Client: Which surface of the target does this minibinder cover? The target is a nucleoside triphosphate hydrolase from Pseudomonadota, possibly a single domain of it.

Target sequence: MLDLTDHVARAAAAIAARDDGARRLLIAIAGPPGAGKSTLSEALGAHLNARLNGAALVVPMDGFHFDNAILQERGLLARKGAPETFDADGFLALVRRLRDATGEVAIPVFDRGMDLSRASARLVAPAHRILLIEGNYLLLKRPVWQELRALFDLSLFVSPPIEVLEQRLIQRWLDHGLAPDAAAARARGNDLANAKVIIAESEGADMIIEA

Starting binder, 94 residues: MSEISDEELRERARAELARLAEDPGDAAAQERLEALGREALARGERAESPEQIERLKALIQEMMRVLGKHPESEYLYSLMNFYDSLSDIIEAAR

A model of the two together, with the target as the first chain:
């Protein structure tokens, strides 16, 4: 049974094995919602930055959510988080740009308090040699999404057992005040449907992290 | 002049919830409710006590409880984000 410290150590060792100190490394941290991707990416980033003079940066996919106005026009607002609710082409273009960039690249970040993406909200500088790209659909075998895998130097897939995910998702809705039957319906509906797609259709991870 | 009281905010939210109980698909009522949730967050950002923030969170929870019953609700994730932002404010103050 591995804990967060062990997962970070394993991931860091795999990155070190690929790191020649010069070229930029793109590291995918994929997995379903509720799996612990953000926790792992933050801990791994901190670990690397302490040892590599700040060379790591987290690049979240969440900044590529379509705006709520677009989702509403498409009838997709209730499905927010599903693969079709992200600007996959825009994200693919960004990842391609980041691989080869010699200058600064601004990226969007999802602002939870404003419930929207803020354009140009984080800077990826040339000194950021290790990009920890974190998102649900990074390894998804669907058009557009599937082109991302070739861009990654190392890919991690974070997934607890599906039963653990289900309970985490239900608990999240309970914590927000939904009654037990409504919480279960919401979790088993959109959230778990998205998780099942990610688990069934994601392929080619170099490492599996059971968090 | 001054912004409405927290009690008036609550009263307006409950009026929209009553409209949505009669017609869950009322897009204008859903949008007004989301705006009231966003106002609750803004007040929490200015709040002078954790007790005020907890009351604002409770209001958003009431919105989420009612909207959560209806599969056609469009703003549930927005309200969740507002609630979580209020929780972050309380946690940062500890």
């Amino acid at each position: 049974m591995l804990d967060l410290t062990d997962h970070v150590a394993r991931a860091a060792a795999a990155i070190a094995a690929r790191d020649d100190g010069a070229r930029r490394l793109l590291i995918a941290i994929a997995g379903p919602p509720g799996a612990g991707k953000s926790t792992l990416s933050e801990a791994l980033g901190a670990h690397l930055n302490a040892r590599l003079n700040g060379a790591a940066l987290v690049v979240p996919m969440d900044g590529f959510h379509f705006d709520n106005a677009i989702l509403q026009e498409r009838g997709l607002l209730a499905r927010k988080g599903a693969p079709e609710t992200f600007d996959a082409d825009g994200f693919l273009a960004l990842v391609r740009r980041l691989r080869d960039a010699t200058g600064e690249v601004a990226i969007p970040v999802f602002d939870r308090g404003m419930d929207l993406s803020r354009a140009s909200a984080r800077l990826v500088a040339p000194a950021h040699r290790i990009l920890l790209i974190e998102g649900n659909y990074l390894l998804l075998k669907r058009p557009v999404w599937q082109e991302l895998r070739a861009l990654f130097d190392l890919s991690l897939f974070v997934s607890p057992p599906i039963e653990v995910l289900e309970q985490r998702l239900i608990q999240r809705w309970l914590d927000h005040g939904l009654a037990p039957d409504a919480a279960a319906a919401r979790a088993r509906g959109n959230d778990l449907a998205n998780a099942k797609v990610i688990i069934a259709e994601s392929e080619g991870a170099d490492m599996i992290i059971e968090a | 002049m001054s912004e409405i009281s927290d009690e008036e905010l609550r009263e307006r939210a409950r009026a929209e919830l009553a409209r949505l109980a009669e017609d869950p698909g009322d897009a204008a009522a859903q949008e007004r409710l989301e705006a009231l949730g966003r106002e609750a967050l803004a007040r929490g950002e200015r709040a002078e006590s954790p007790e005020q923030i907890e009351r604002l969170k409770a209001l958003i929870q009431e919105m989420m409880r009612v909207l959560g019953k209806h599969p056609e609700s469009e703003y549930l994730y927005s309200l969740m984000n507002f609630y979580d932002s209020l929780s972050d404010i309380i946690e940062a103050a500890r």

Consultant: It covers a helical patch bearing target W173, H176, R186, N190 and D191, the stretch from R112 to D115, and Q72 and L77. The binder's fourth helix supplies most of the contact, helped by its second and third helices and a loop. All structures and outcomes here are computed, with none confirmed by experiment. Each candidate is compared with the reference, the best binder so far.

Client: Would E31R/S78V likely compromise the binder's hold on the target?

Consultant: Yes, the predicted hold loosens. On binder helix 2, E31 hydrogen-bonds to target Q72, whereas arginine finds no lasting partner. On helix 4, valine still touches target D115 but lacks serine's hydroxyl to bond with it. Either loss could be responsible.

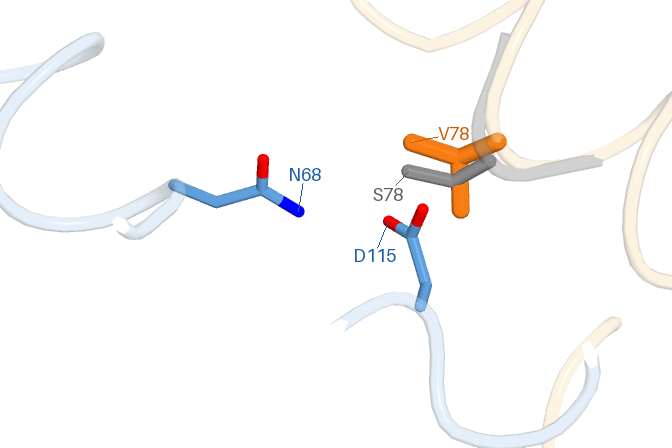
S78V beside target N68 and D115, with the old side chain gray, the new one orange and target residues blue. Here and below, any dashes link polar atoms that lie close in one sampled model; a bond that most other predictions lack is treated as absent in the text.

Client: Would D88W bind any differently from the reference?

Consultant: Yes, more weakly, by prediction. Binder D88, on helix 4, forms a salt bridge with target R112, while tryptophan makes no stable contact. Binder Q61 also loses its hydrogen bond to the backbone of target D175. The missing charge pair is the likeliest cause.

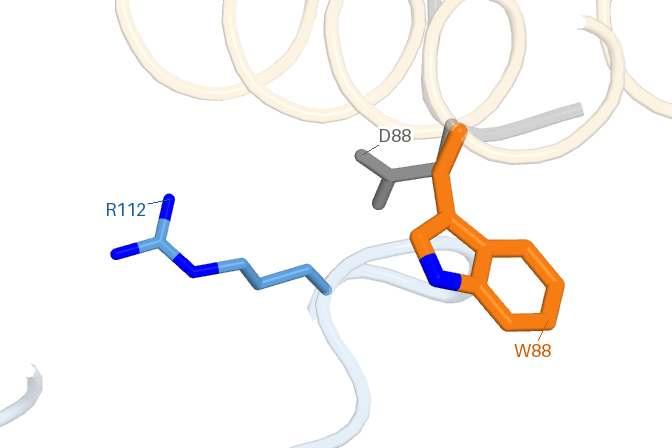
D88W with target R112.

Client: Weaker or stronger with K69E?

Consultant: Stronger, as modelled, so this becomes the reference. Binder K69, on helix 3, has no consistent contact, and glutamate only grazes target A179 and A182. Reversing the charge may suit the surroundings, but these contacts do not explain the gain.

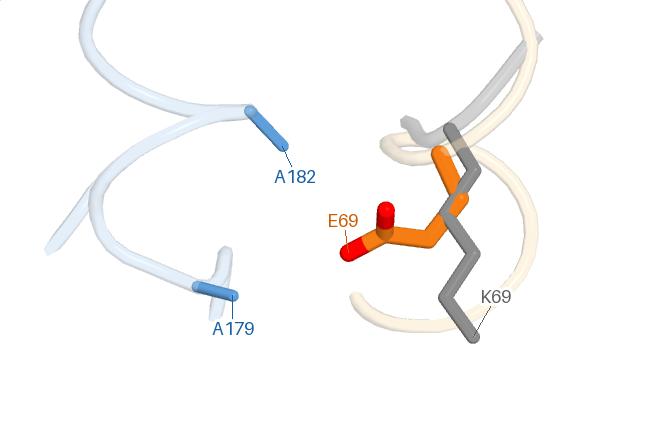
K69E with target A179 and A182.

Client: Does E34A/M64L improve affinity?

Consultant: No, predicted affinity is steady, and the reference stays. Alanine on helix 2 removes a negative charge near target D115. On helix 3, leucine keeps methionine's contact with target H176 but loses W173. Binder Q61 and S85 lose hydrogen bonds to the target backbone, and binder D84 leaves target R112. Reduced repulsion may offset these losses.

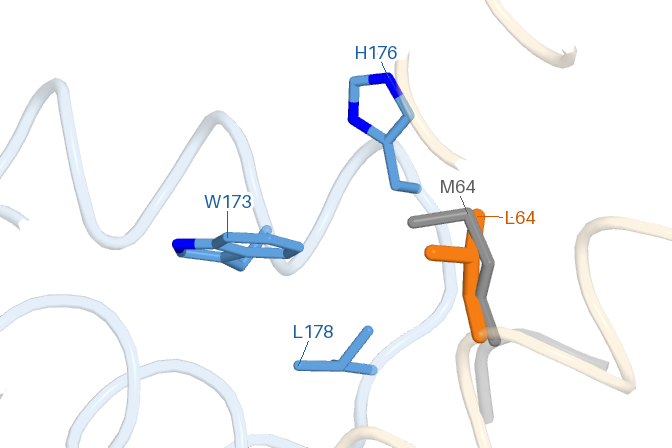
M64L with target W173, H176 and L178.

Client: Would the binder bind better or worse after L76F/M80F?

Consultant: Far worse, the prediction says. On binder helix 4, L76 rests against target W173 and R186, and M80 against target R172, W173 and H176. The candidate cannot be placed reliably, so its contacts are unknown. The rigid rings may overcrowd this patch, though neither can be singled out here.

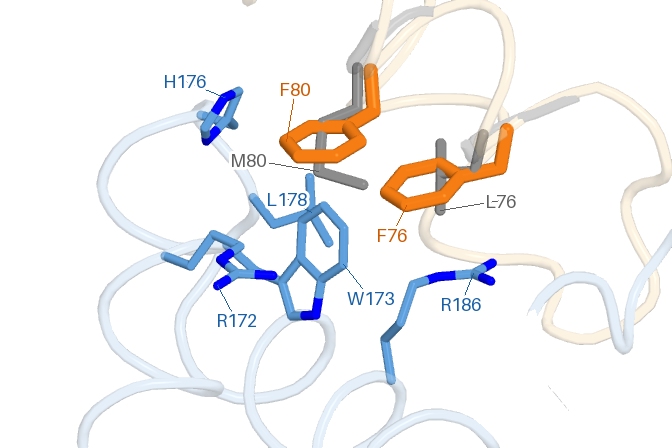
L76F/M80F with target R172, W173, H176, L178 and R186.

Client: Is G68R/S85A likely to compromise the hold?

Consultant: Yes, the expected hold is much weaker, with no dependable binding arrangement. Binder G68, on helix 3, brushes target L178, A182 and R186, where a long, positive arginine may not fit. Alanine on helix 4 also removes the hydroxyl that binder S85 offers the backbone of target G113. The pair leaves the cause open.

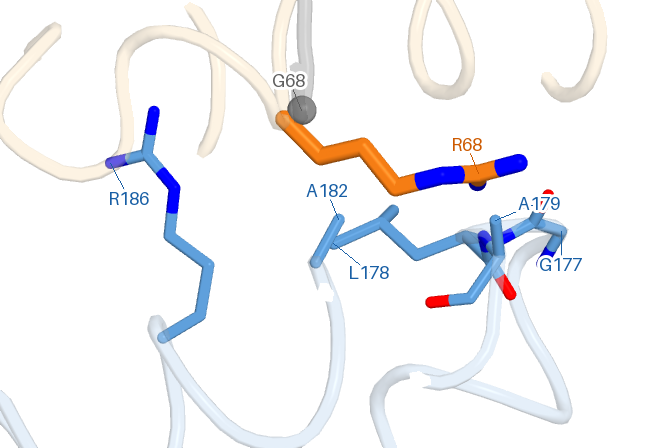
G68R laid onto the reference's pose, with target L178, A182 and R186.

Client: Does H70Y/Y83H make any difference to binding?

Consultant: Yes, it is predicted to bind more strongly, and both changes join K69E in the reference. Binder position 70, in the loop, still hydrogen-bonds through its backbone to target R186. Position 83, on helix 4, still lies against target H176. These preserved contacts reveal neither why the pair helps nor which change matters.

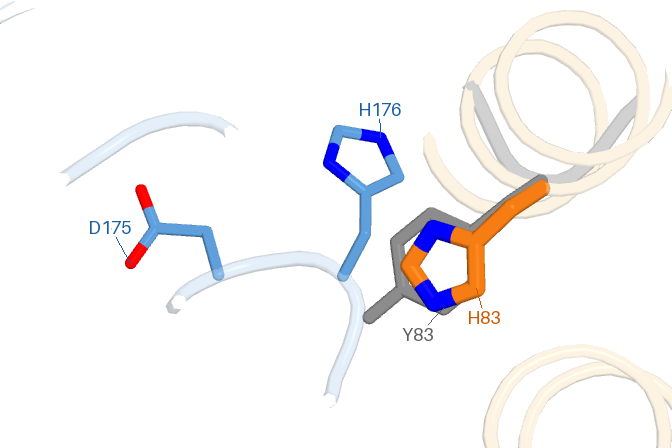
Y83H with target D175 and H176.

Client: Weaker or stronger with M80F alone?

Consultant: Much weaker in the prediction. Phenylalanine meets target R172, W173 and H176 just as methionine does, and binder D84 even gains a salt bridge to target R112. The contacts do not account for the drop, though flexible methionine may fit this surface better than a flat ring.

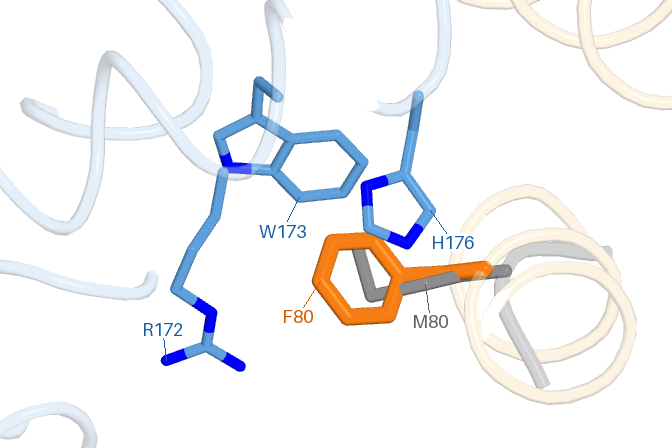
M80F with target R172, W173 and H176.

Client: Can you tell me whether L41V improves affinity?

Consultant: Yes, computed affinity improves, and L41V enters the reference. The shorter side chain on helix 2 still sits against target G113. Binder Y77 gains contact with target K80, while binder S85 loses its bond to the backbone of target G113. The smaller residue may let the helices settle differently.

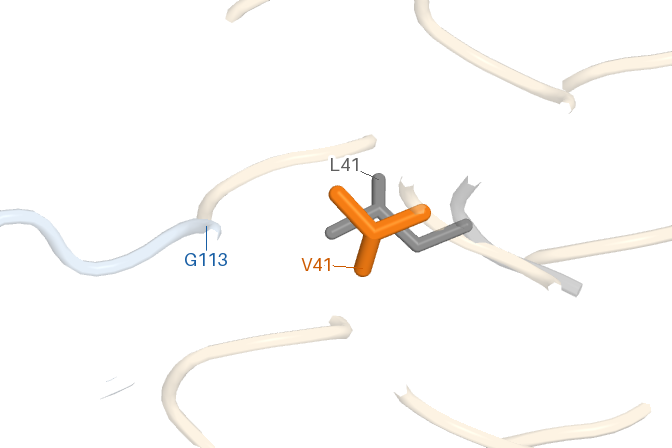
L41V with target G113.

Client: Better or worse binding after R38H/Y77E?

Consultant: Worse, as predicted binding goes. Binder R38, on helix 2, hydrogen-bonds to the backbone of target M114, while histidine only skims G113 and M114. Binder Y77, on helix 4, lies against target K80 and W173 and hydrogen-bonds to N190 and D191. Glutamate gives all that up and brings a negative charge near target D191. That looks the costlier change, but it is not isolated.

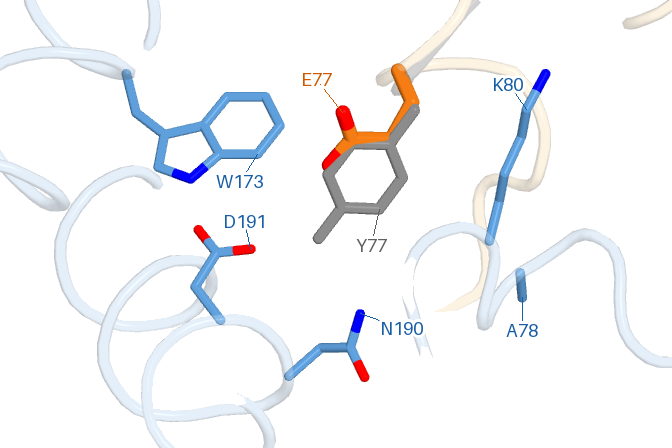
Y77E with target K80, W173, N190 and D191.

Client: Would M80F compromise the hold now that the reference carries L41V?

Consultant: Yes, the modelled hold weakens, though less severely than before. The ring again keeps methionine's partners, target R172, W173 and H176. A loss in both backgrounds suggests that side-chain shape matters here, beyond simply being hydrophobic.

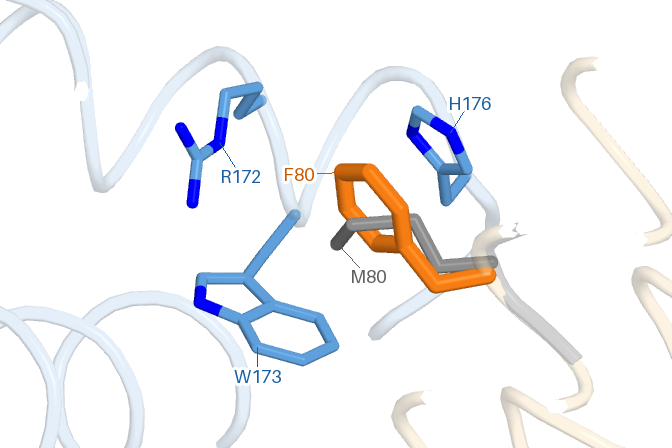
M80F beside target R172, W173 and H176.

Client: Would E69Q bind any differently?

Consultant: No, essentially the same binding is expected, so the reference keeps E69. Glutamine loses the faint contact with target A179 and A182. Since a neutral residue does as well, the earlier gain may come from removing lysine more than from adding a negative charge.

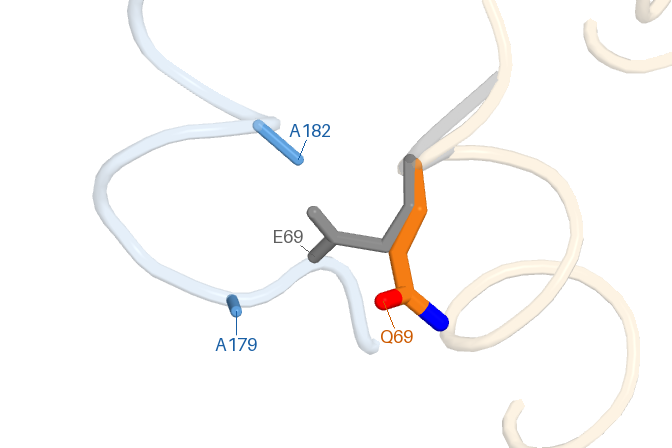
E69Q with target A179 and A182.

Client: Weaker or stronger with S78Q?

Consultant: Weaker, by prediction. Glutamine touches target L77 and D115 but does not reproduce serine's hydrogen bond to D115. Binder E74 also parts from target L77, and binder Y77 from target K80. Although polar, glutamine is probably too long to bond from here.

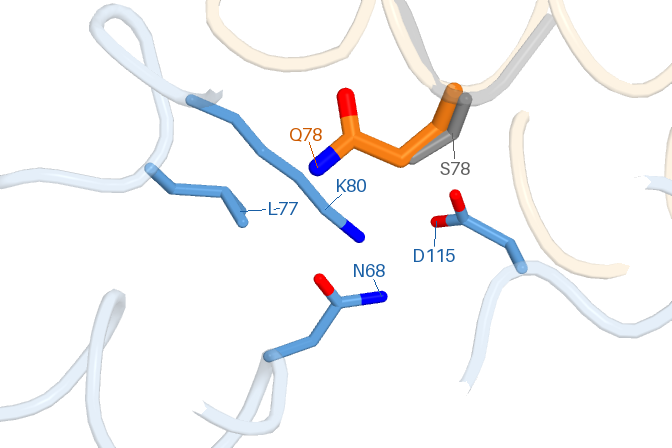
S78Q with target N68, L77, K80 and D115.

Client: Does S78A improve affinity?

Consultant: No, predicted affinity drops. Alanine touches target D115 without bonding to it. Binder E31 loses its bond to target Q72, and binder Y77 its contact with target K80. Alanine, glutamine and valine all forfeit serine's hydrogen bond, which points to a need for its short reach and hydroxyl.

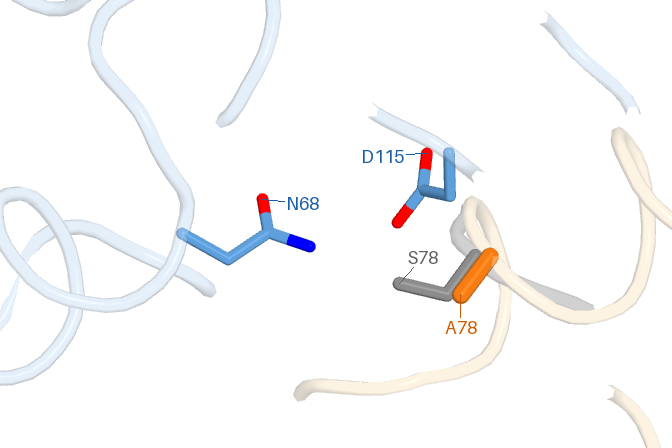
S78A with target N68 and D115.

Client: Would binding be better or worse after G68R/S85Y?

Consultant: Far worse, as computed, and no trustworthy placement emerges. In the reference, the backbone of binder G68 hydrogen-bonds to target R186, and binder S85 lightly touches target R112 and G113. Both candidates containing G68R fare very poorly, making arginine the main suspect, although both also alter binder S85.

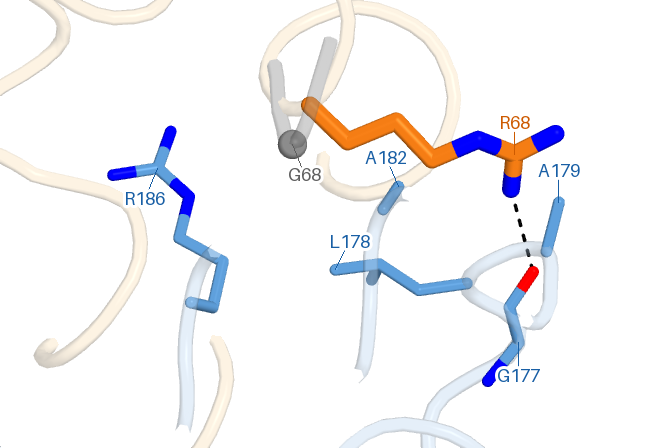
G68R with target L178, A182 and R186.

Client: Would R38N likely compromise the hold?

Consultant: Unlikely; the predicted hold is about the same, and the reference stays. Asparagine bonds to the target backbone at G113 instead of M114. Binder S78 gains packing against target D115, and binder F82 against target M114. One bond to this loop's backbone seems able to replace another.

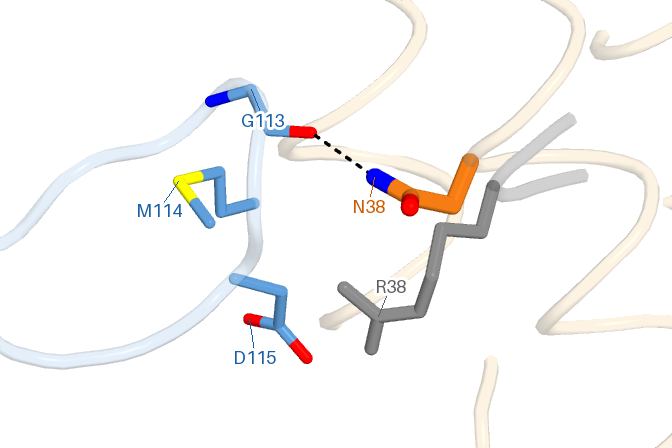
R38N with target G113, M114 and D115.

Client: Would G68A bind any differently from the reference?

Consultant: Yes, more weakly in the prediction. Alanine keeps the backbone bond to target R186 and adds contact with L178, while the backbone of binder L67 also bonds to target R186. Binder Y77, however, loses target K80. Even a methyl group may shift the binder unfavorably, which would fit the arginine candidates too.

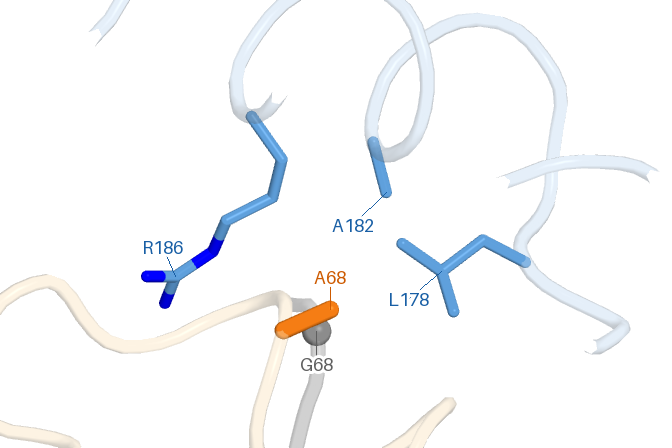
G68A with target L178, A182 and R186.

Client: Which design is best overall?

Consultant: The one carrying L41V/K69E/H70Y/Y83H. It is predicted to bind far better than the starting binder, with a confidently modelled interface.

Final sequence: MSEISDEELRERARAELARLAEDPGDAAAQERLEALGREAVARGERAESPEQIERLKALIQEMMRVLGEYPESEYLYSLMNFHDSLSDIIEAAR

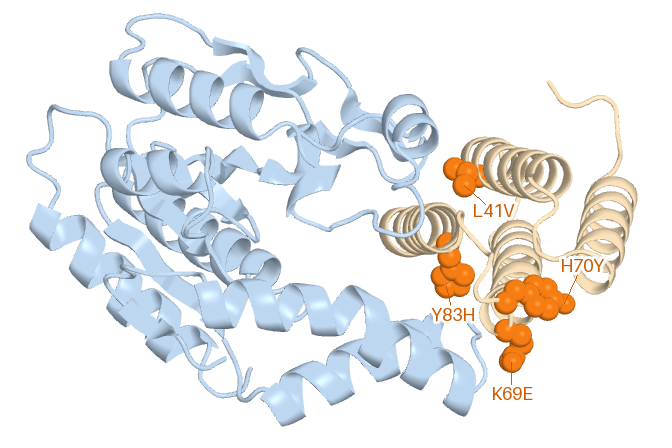
The final complex, with the target pale blue, the binder pale orange and the side chains of L41V/K69E/H70Y/Y83H as orange spheres.

Client: What does this target want from a binder?

Consultant: The predictions favor an interface carried by binder helix 4, with aliphatic L76 and flexible M80 against the patch around target W173. Binder Y77 adds a ring for packing and hydrogen bonds to target N190 and D191. Target D115 suits small hydrogen-bond donors, binder S78 and N81, while target R112 suits an acid at binder position 88.

Elsewhere on the binder, they favor glycine at 68, valine over leucine at 41, glutamate or glutamine over lysine at 69, and Y70 with H83 as a pair. Position 38 accepts arginine or asparagine, each bonding to the target backbone. They disfavor phenylalanine at 80, added bulk at 68, and losing the hydroxyl at 78 or the salt bridge at 88. Less certainly, they also disfavor an acid at 77 facing target D191.